# Designing a helical minibinder against Kurthia MutT

How does a small protein grip a surface where oily side chains, charged groups and exposed backbone lie side by side? Covering the oily groups is favorable, but each polar group that loses its water needs a new partner. This site on the DNA mismatch repair protein MutT from Kurthia poses that problem for a 68-residue minibinder. All structures and binding outcomes here are computed predictions, not measurements.

Target sequence: MHKRSAIILIEQGCVALIKRVKNGRRYYTFPGGKVEEDETVEAAAKREAFEELGLVVAIGNCLITVPYDGTQYYYYATRQSGIFGQGTGEEFVDMRAEDTYEAVWMPLQALRQHDIIPIEVVEKVLEQEGLYET

Starting binder: MTESERLLKEVRRILRELLDNFTLTDEEAQGGFQLFQAVRRARGDDEESVAKIREAAAKIAEVRAAHQ

Computed backbone of the complex, before any changes:
Amino acid sequence: MHKRSAIILIEQGCVALIKRVKNGRRYYTFPGGKVEEDETVEAAAKREAFEELGLVVAIGNCLITVPYDGTQYYYYATRQSGIFGQGTGEEFVDMRAEDTYEAVWMPLQALRQHDIIPIEVVEKVLEQEGLYET
Amino acid sequence: MTESERLLKEVRRILRELLDNFTLTDEEAQGGFQLFQAVRRARGDDEESVAKIREAAAKIAEVRAAHQ
């Protein structure tokens, strides 16, 4: 069973996401990744926020878990230190890989207009933030 | 497991230790993030890739020492 941990970081009405391009498909995920051996789910969320966003975060409540080839945990987080993305809005391309990714801020009002995986987390975030159904 | 994979796993272990025990300053986080991204681009077991990962490990150890 695999575990994944990810964060929901909201600042000034925007949520932090990772924009991915893989096999010509553009989509977004919440910052996160695989929980490593001897690592708690919360510690993985904090580590992945650093690795993907450049931020040191405090991990708050788990908003939702999603069953997908194991369990995925989605935690609210708040920034303690660091500078988002370090101004690297330009994608960097791994010359040996076809994939690219970029940390972005997306307005909460725009979440339904983009391919964000998984949709269950988007709907729960919008519900929690009072933006569910206009 | 390749040597670069092993070293990257060690770098991540030290990073977890730092994040668990104290809050990095903005400068430490910025420098660490930039270095970590360079390490992720340096994949494989060629001399350049291993050297970049060793450099990241050394830098992270310096940050750890500064907080002790």

The binder's first helix lies against target residues including Lys46, Arg47, Phe50 and Glu51, and its second also reaches the target loop around Gly82. All edits are to the binder. Each variant is compared with the parent sequence, meaning the best design up to that point.

## Glu10 to Leu, Asp20 to Val and Gly32 to Ser

In the first helix, Glu10 has no lasting target contact and Asp20 grazes target Ala43. In the second, Gly32 grazes target Phe50. With these edits, the predicted association seems to improve, and all three are carried forward.

Val20 rests against target Ala43, while Leu10 stays off the target and Ser32 still only brushes Phe50. Valine plausibly suits alanine's methyl group better than a carboxylate does, but its contribution is not isolated.

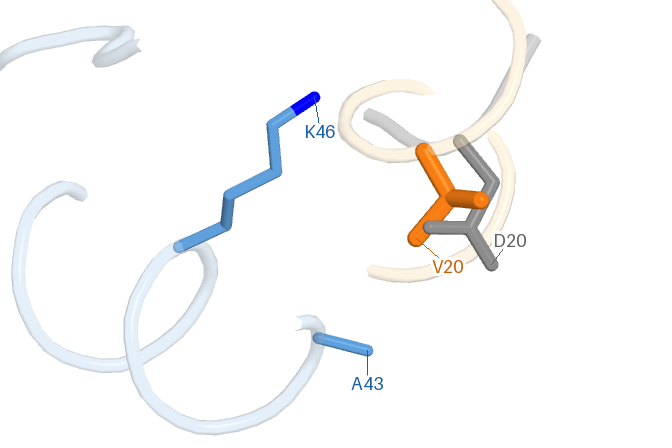
Asp20 to Val near target Ala43 and Lys46, with the old side chain gray, the new one orange and target residues blue. Each close-up shows one of several predicted models, with close polar atoms joined by dashes; the text counts only contacts that most of the models share.

## Arg12 to His and Asp26 to His

Arg12 forms a salt bridge with target Glu51, close to the like charge of target Arg47. Asp26 touches target Ser81 and hydrogen-bonds to the Gly82 backbone. This variant is predicted to engage the target far less strongly than the parent sequence.

No reliable bound arrangement emerges. Histidine, mostly neutral, probably replaces neither charged group well.

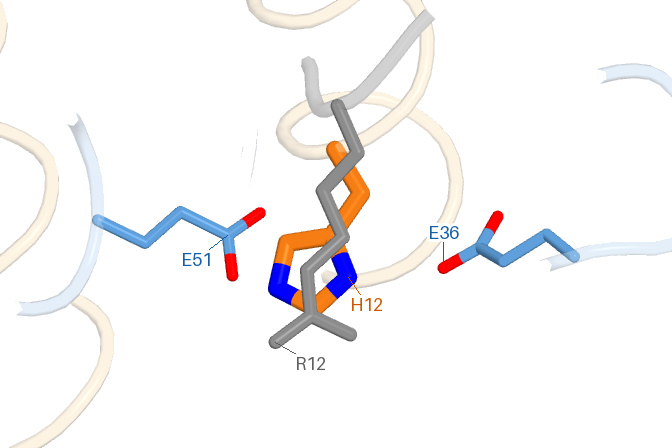
Arg12 to His, with target Glu36 and Glu51.

## Leu15 to Phe and Leu19 to Phe

Both first-helix leucines lie against target Phe50. Leu19 also touches target Val56, and its backbone hydrogen-bonds to target Lys46. With the phenylalanines in place, the binder is expected to bind far worse.

Its placement becomes uncertain. Both edits preserve hydrophobicity, so the bulk and shape of the rings are the likelier trouble.

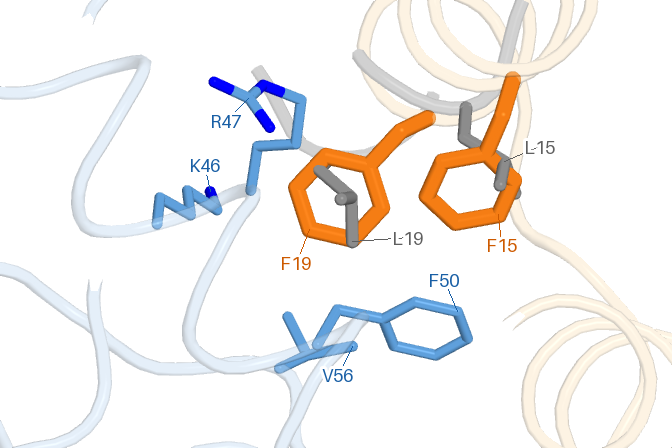
Leu15 to Phe and Leu19 to Phe, with target Lys46, Arg47, Phe50 and Val56.

## Leu19 to Asn

Leu19 spans target Phe50 and Val56. If asparagine is engineered here, the target is predicted to find the binder a looser partner.

The new contacts cannot be assigned reliably. Asparagine is near leucine in size but polar, which suggests that this patch favors a hydrocarbon side chain.

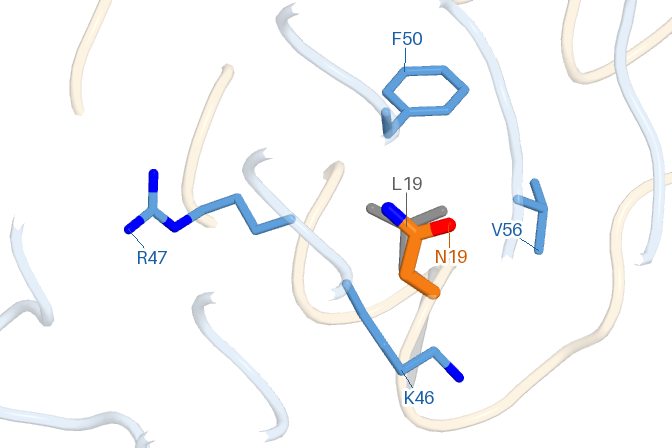
Leu19 to Asn, with target Lys46, Arg47, Phe50 and Val56.

## Arg16 to Glu, Leu19 to Asn and Gln37 to Glu

Arg16 forms salt bridges with target Asp38 and Glu39, and Leu19 covers the nonpolar patch. Gln37, in the second helix, brushes target Glu51, Thr88 and Glu91. With these edits, the modelled association seems to deteriorate sharply.

No trustworthy complex results. The loss exceeds that from Asn19 alone, plausibly because the added carboxylates would face acidic parts of the target.

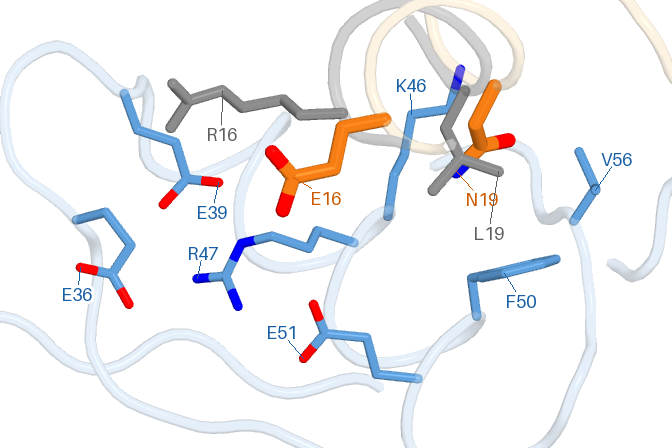
Arg16 to Glu and Leu19 to Asn, with target Glu36, Glu39, Lys46, Arg47, Phe50, Glu51 and Val56.

## Arg12 to Pro, Leu15 to Met and Leu19 to Phe

Arg12 pairs with target Glu51, and both leucines contact target Phe50. This variant is computed to engage the target much less strongly than the parent sequence.

Where it would sit is unclear. Proline may disturb the first helix while the other edits reshape its nonpolar face, but their effects cannot be separated.

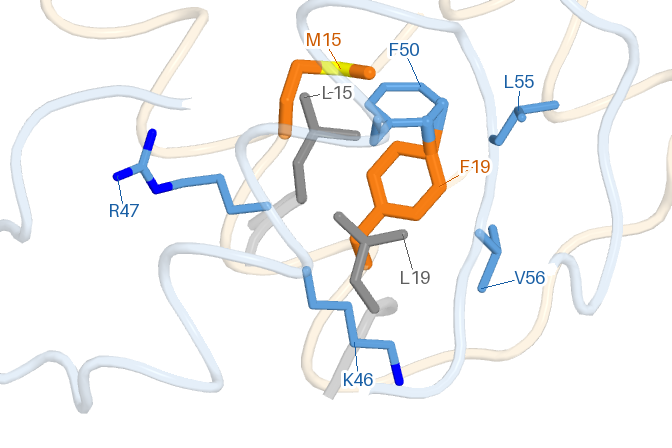
Leu15 to Met and Leu19 to Phe, with target Lys46, Arg47, Phe50, Leu55 and Val56.

## Leu15 to Asn and Asp26 to Glu

Leu15 touches target Phe50, and Asp26 hydrogen-bonds to the backbone of target Gly82. With both edits in place, predicted binding is far worse.

There is no dependable geometry to inspect. Asparagine may cover the ring poorly, and glutamate, though still acidic, may be too long for the backbone bond.

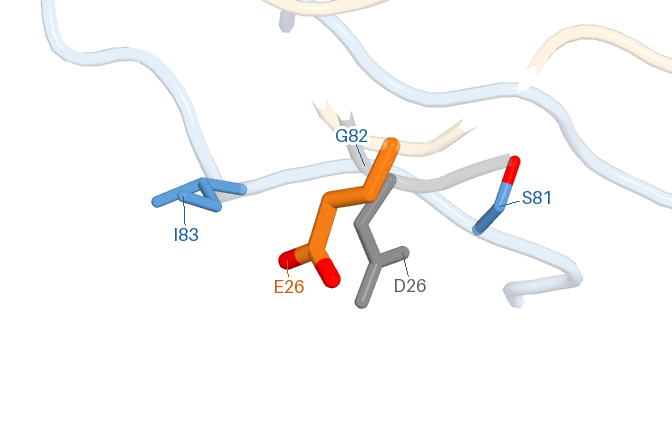
Asp26 to Glu, with target Ser81, Gly82 and Ile83.

## Phe33 to Trp, Leu35 to Ala and Arg40 to Lys

Along the second helix, Phe33 contacts target Phe50, Leu53 and Gly54, Leu35 has no regular target partner, and Arg40 rests on target Phe92. If these edits are introduced, the target is expected to find the binder an essentially unchanged partner, so the parent sequence stays.

Trp33 hydrogen-bonds to the backbone of target Phe50 and Glu51 and lies against Phe50, Gly54, Gly85 and Thr88. Neither Ala35 nor Lys40 holds a contact, and binder Arg16 stops packing against target Glu39. Gains and losses may cancel.

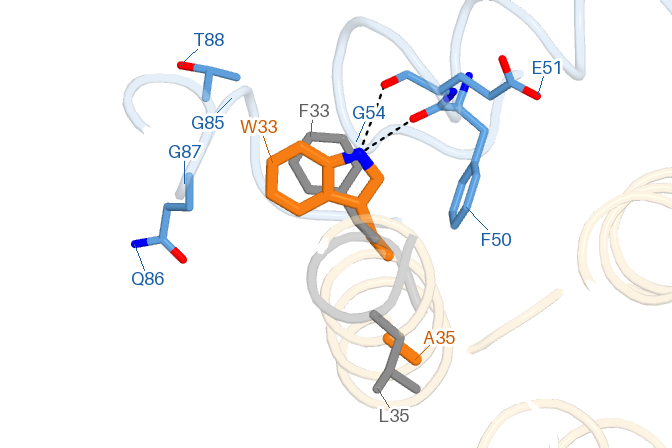
Phe33 to Trp and Leu35 to Ala, with target Phe50, Glu51, Gly54 and Gly85 through Thr88.

## Phe22 to Pro, Phe33 to Trp and Arg40 to Lys

Phe22, in the loop after the first helix, has no lasting target contact. Phe33 lies on target Phe50, Leu53 and Gly54, and Arg40 on target Phe92. With these edits, the computed association seems to improve, giving a new parent sequence.

Trp33 nestles against target Phe50, Glu51 and Gly54 and hydrogen-bonds to the backbone of the first two, as an indole NH can and a phenyl ring cannot. Pro22 grazes target Gln80, and Lys40 has no steady partner. Binder Gln37 gains a bond to the target Glu51 backbone, while binder Leu24 leaves target Val56. The preceding variant shares Trp33 and Lys40, so the difference lies in Pro22, which may stiffen the loop, or in keeping Leu35.

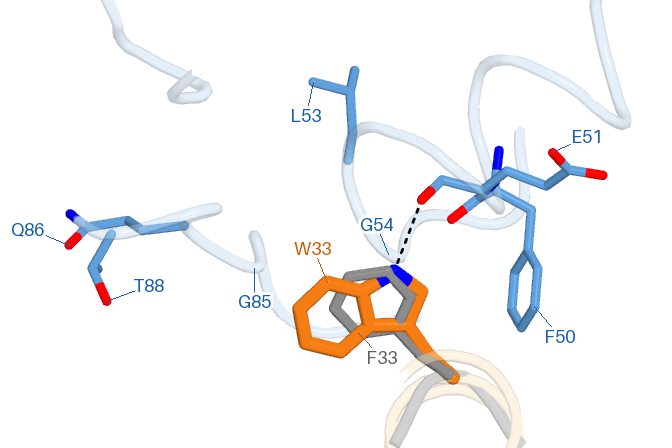
Phe33 to Trp, with target Phe50, Glu51, Leu53, Gly54, Gly85, Gln86 and Thr88.

## Phe36 to Met

Phe36, in the second helix, lies against target Glu51. The methionine variant is predicted to engage the target less strongly than the parent sequence.

Met36 only skims Glu51. Binder Trp33 loses its packing against that residue and Gln37 its bond to it, while binder Leu15 leaves target Phe50. The rigid ring may therefore support neighboring contacts.

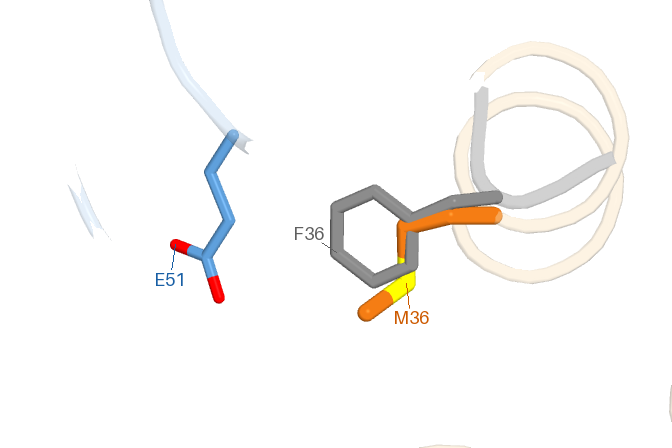
Phe36 to Met, with target Glu51.

## Ala29 to Gly

Ala29, also in the second helix, lightly touches target Phe50, Val56, Ser81 and Gly82. With glycine in place, the binder is expected to bind worse.

Gly29 brushes only Phe50. Binder Leu19, Leu24 and Gln30 lose contacts with target Val56, Ser81 and Ile83, respectively, although new contacts form with target Glu36, Gln86 and Thr88. Removing the methyl group plausibly loosens the helix and shifts the interface.

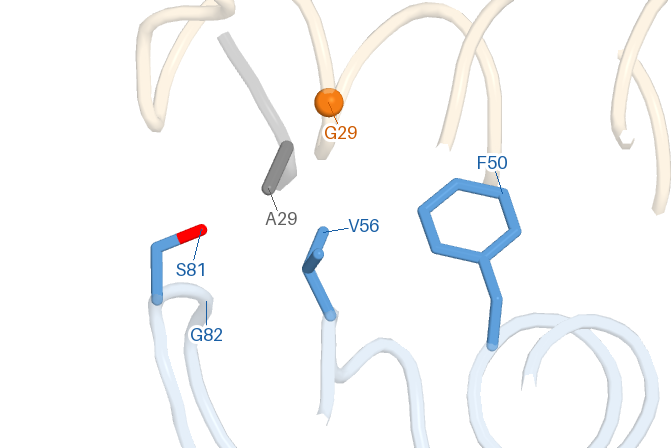
Ala29 to Gly, with target Phe50, Val56, Ser81 and Gly82.

## Arg12 to Pro

Arg12 makes a salt bridge to target Glu51. If proline is built in here, the target is predicted to find the binder a looser partner.

Pro12 holds no target contact, and binder Arg16 no longer rests on target Glu39. Both the missing charge and proline's inability to donate a helical hydrogen bond may contribute.

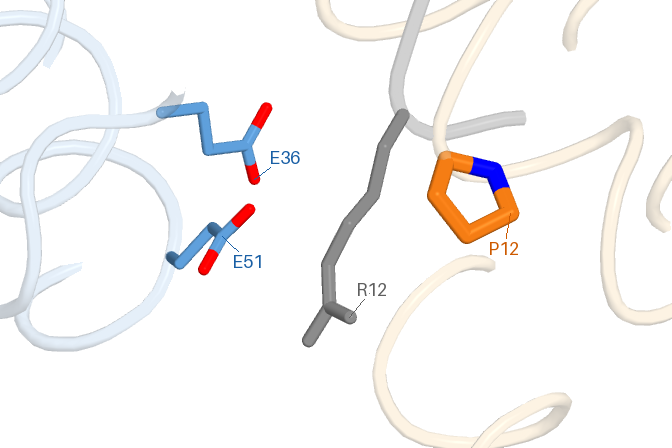
Arg12 to Pro, with target Glu36 and Glu51.

## Arg12 to Val, Gln30 to Leu and Arg41 to Phe

Arg12 pairs with target Glu51. In the second helix, Gln30 touches target Ile83 and Arg41 has no persistent target contact. With these edits, the predicted association seems to deteriorate greatly.

The binder cannot be placed with confidence. Loss of the salt bridge would fit the other Arg12 replacements, though the accompanying edits may add to the cost.

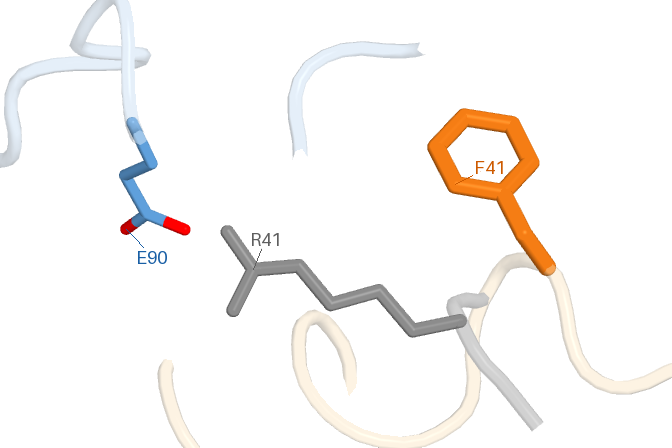
Arg41 to Phe near target Glu90, with the variant laid onto the pose of the parent sequence.

## Leu15 to Phe, Ala29 to Gly and Gln37 to Asn

Leu15 rests on target Phe50, Ala29 brushes the same area, and Gln37 bonds to the target Glu51 backbone. This variant is computed to engage the target far less strongly than the parent sequence.

Its contacts are unresolved. Gly29 is unfavorable alone, and crowding by Phe15 or the shorter reach of Asn37 may deepen the loss.

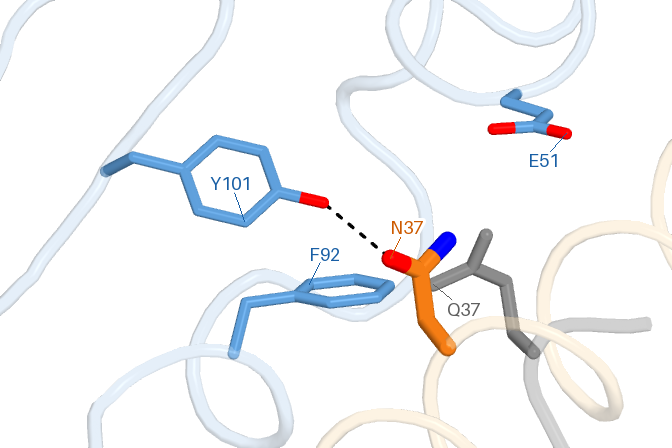
Gln37 to Asn, with target Glu51, Phe92 and Tyr101.

## Leu19 to Glu and Ser32 to Thr

Leu19 sits among target Lys46, Arg47, Phe50 and Val56, while Ser32 grazes Phe50. With both edits in place, modelled binding is much worse.

Glu19 makes hydrogen bonds involving backbone with target Lys46 and Arg47 and keeps its packing except at Val56. Thr32 settles against target Phe50, and binder Arg16 loses its packing against target Glu39. Partly burying a carboxylate probably costs more than the new bonds repay, although Thr32 may share the blame.

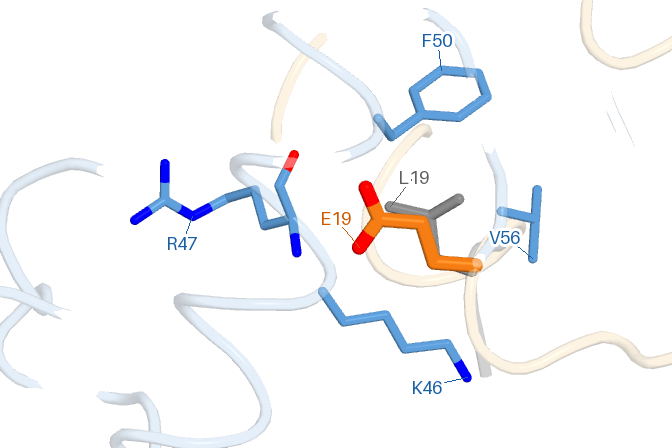
Leu19 to Glu, with target Lys46, Arg47, Phe50 and Val56.

## Ala57 to Ile

Ala57 lies in the third helix, away from the target. If isoleucine is engineered here, the target is expected to find the binder a tighter partner, and the edit is kept.

Ile57 also stays off the target, but binder Arg12 now packs against target Glu51. Direct contacts do not explain the gain; the larger side chain may steady the binder's fold.

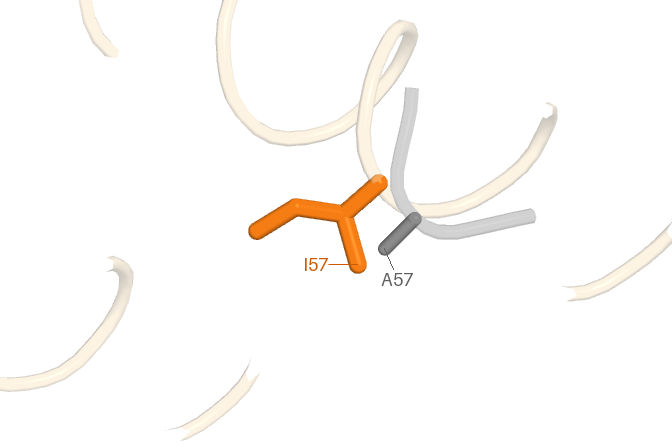
Ala57 to Ile, with no target residue close enough to draw.

## Leu35 to Ala and Ile53 to Gln

Neither Leu35, in the second helix, nor Ile53, in the third, holds a target contact. With these edits, the predicted association seems to improve, and both enter the parent sequence.

The new residues likewise remain off the interface. Binder Arg12 gains a salt bridge to target Glu36 while losing its packing against Glu51, and binder Trp33 reaches target Thr88. A small adjustment between the helices could be responsible, but neither edit is isolated.

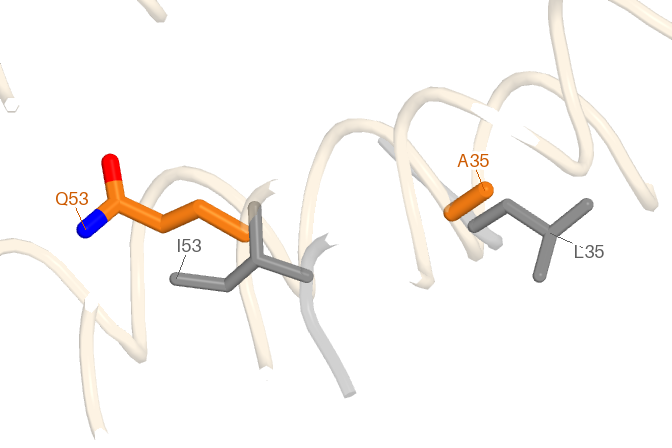
Leu35 to Ala and Ile53 to Gln, with no target residue near enough to show.

## Phe36 to Tyr

Phe36 rests against target Glu51, and tyrosine adds a hydroxyl to its ring. This variant is predicted to engage the target less strongly than the parent sequence.

Tyr36 keeps the packing and hydrogen-bonds to Glu51, but binder Asp26 loses contact with target Ile83. A new hydrogen bond need not help, since it may merely replace one with water.

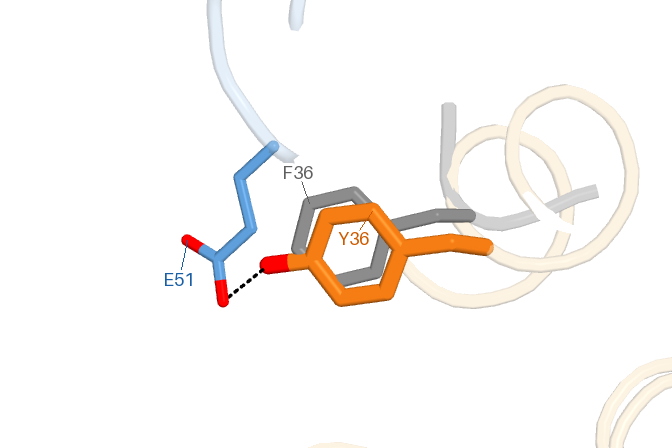
Phe36 to Tyr, with target Glu51.

## Leu19 to Met and Lys40 to Leu

Leu19 contacts target Lys46, Arg47, Phe50 and Val56, and Lys40 now hydrogen-bonds to target Tyr101. With these edits in place, the binder is expected to bind far worse.

Met19 keeps leucine's contacts except Arg47, while Leu40 has no stable partner. Binder Asp26 also loses packing against target Ile83, and binder Trp33 against target Glu51 and Thr88. Either the altered shape at position 19 or the lost polar tip at position 40 could unsettle the interface.

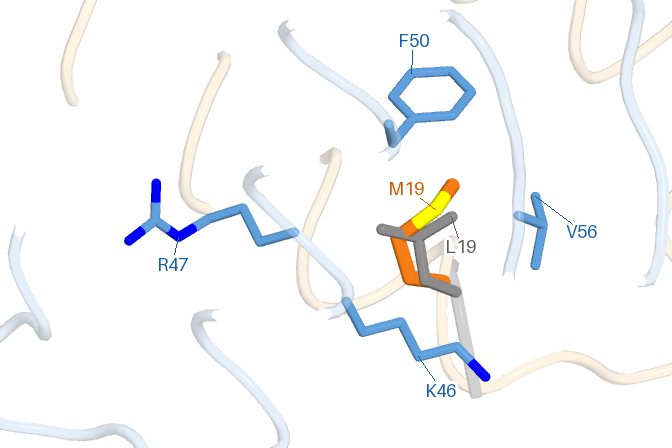
Leu19 to Met, with target Lys46, Arg47, Phe50 and Val56.

## The resulting design

The best design overall is the Leu35 to Ala and Ile53 to Gln variant, which inherits Leu10, Val20, Pro22, Ser32, Trp33, Lys40 and Ile57 from earlier edits. It is predicted to bind far better than the starting binder, and its interface is modelled with confidence.

Final sequence: MTESERLLKLVRRILRELLVNPTLTDEEAQGSWQAFQAVKRARGDDEESVAKQREAIAKIAEVRAAHQ

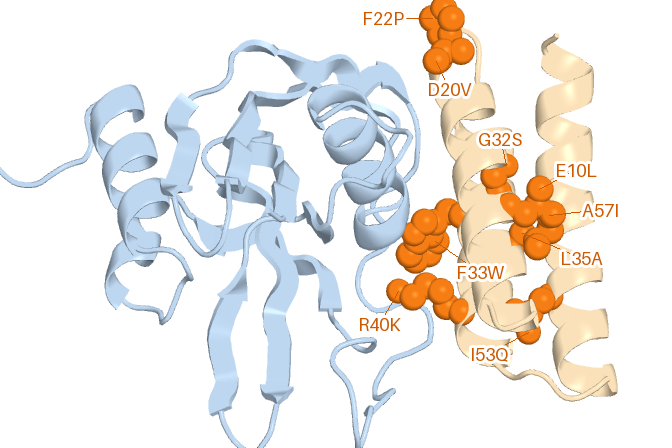
The whole final complex, with the target pale blue, the binder pale orange and side chains that differ from the start as orange spheres.

## What this target wants from a binder

The predictions favor a closely fitted nonpolar center, with binder Leu15 and Leu19 on target Phe50, Leu19 extending to target Val56, and alanine rather than glycine at position 29. Beside it, phenylalanine at position 36 suits target Glu51 better than methionine or tyrosine. Binder Trp33 combines broad packing with backbone hydrogen bonding, though its benefit is never isolated.

Around this center, the favored design presents Arg12 and Arg16 to the target's acidic Glu36, Asp38, Glu39 and Glu51. Binder Asp26 and Gln37 bond to target backbone, the Leu24 backbone to target Ser81, and Lys40 to target Tyr101. Positions off the interface, such as 57, can also improve predicted binding.

The predictions argue against a polar residue at position 19 and proline at position 12. On the less direct evidence of combined edits, they also discourage aromatic rings in place of the central leucines, other replacements of Arg12 or Asp26, and new acids facing the target's own.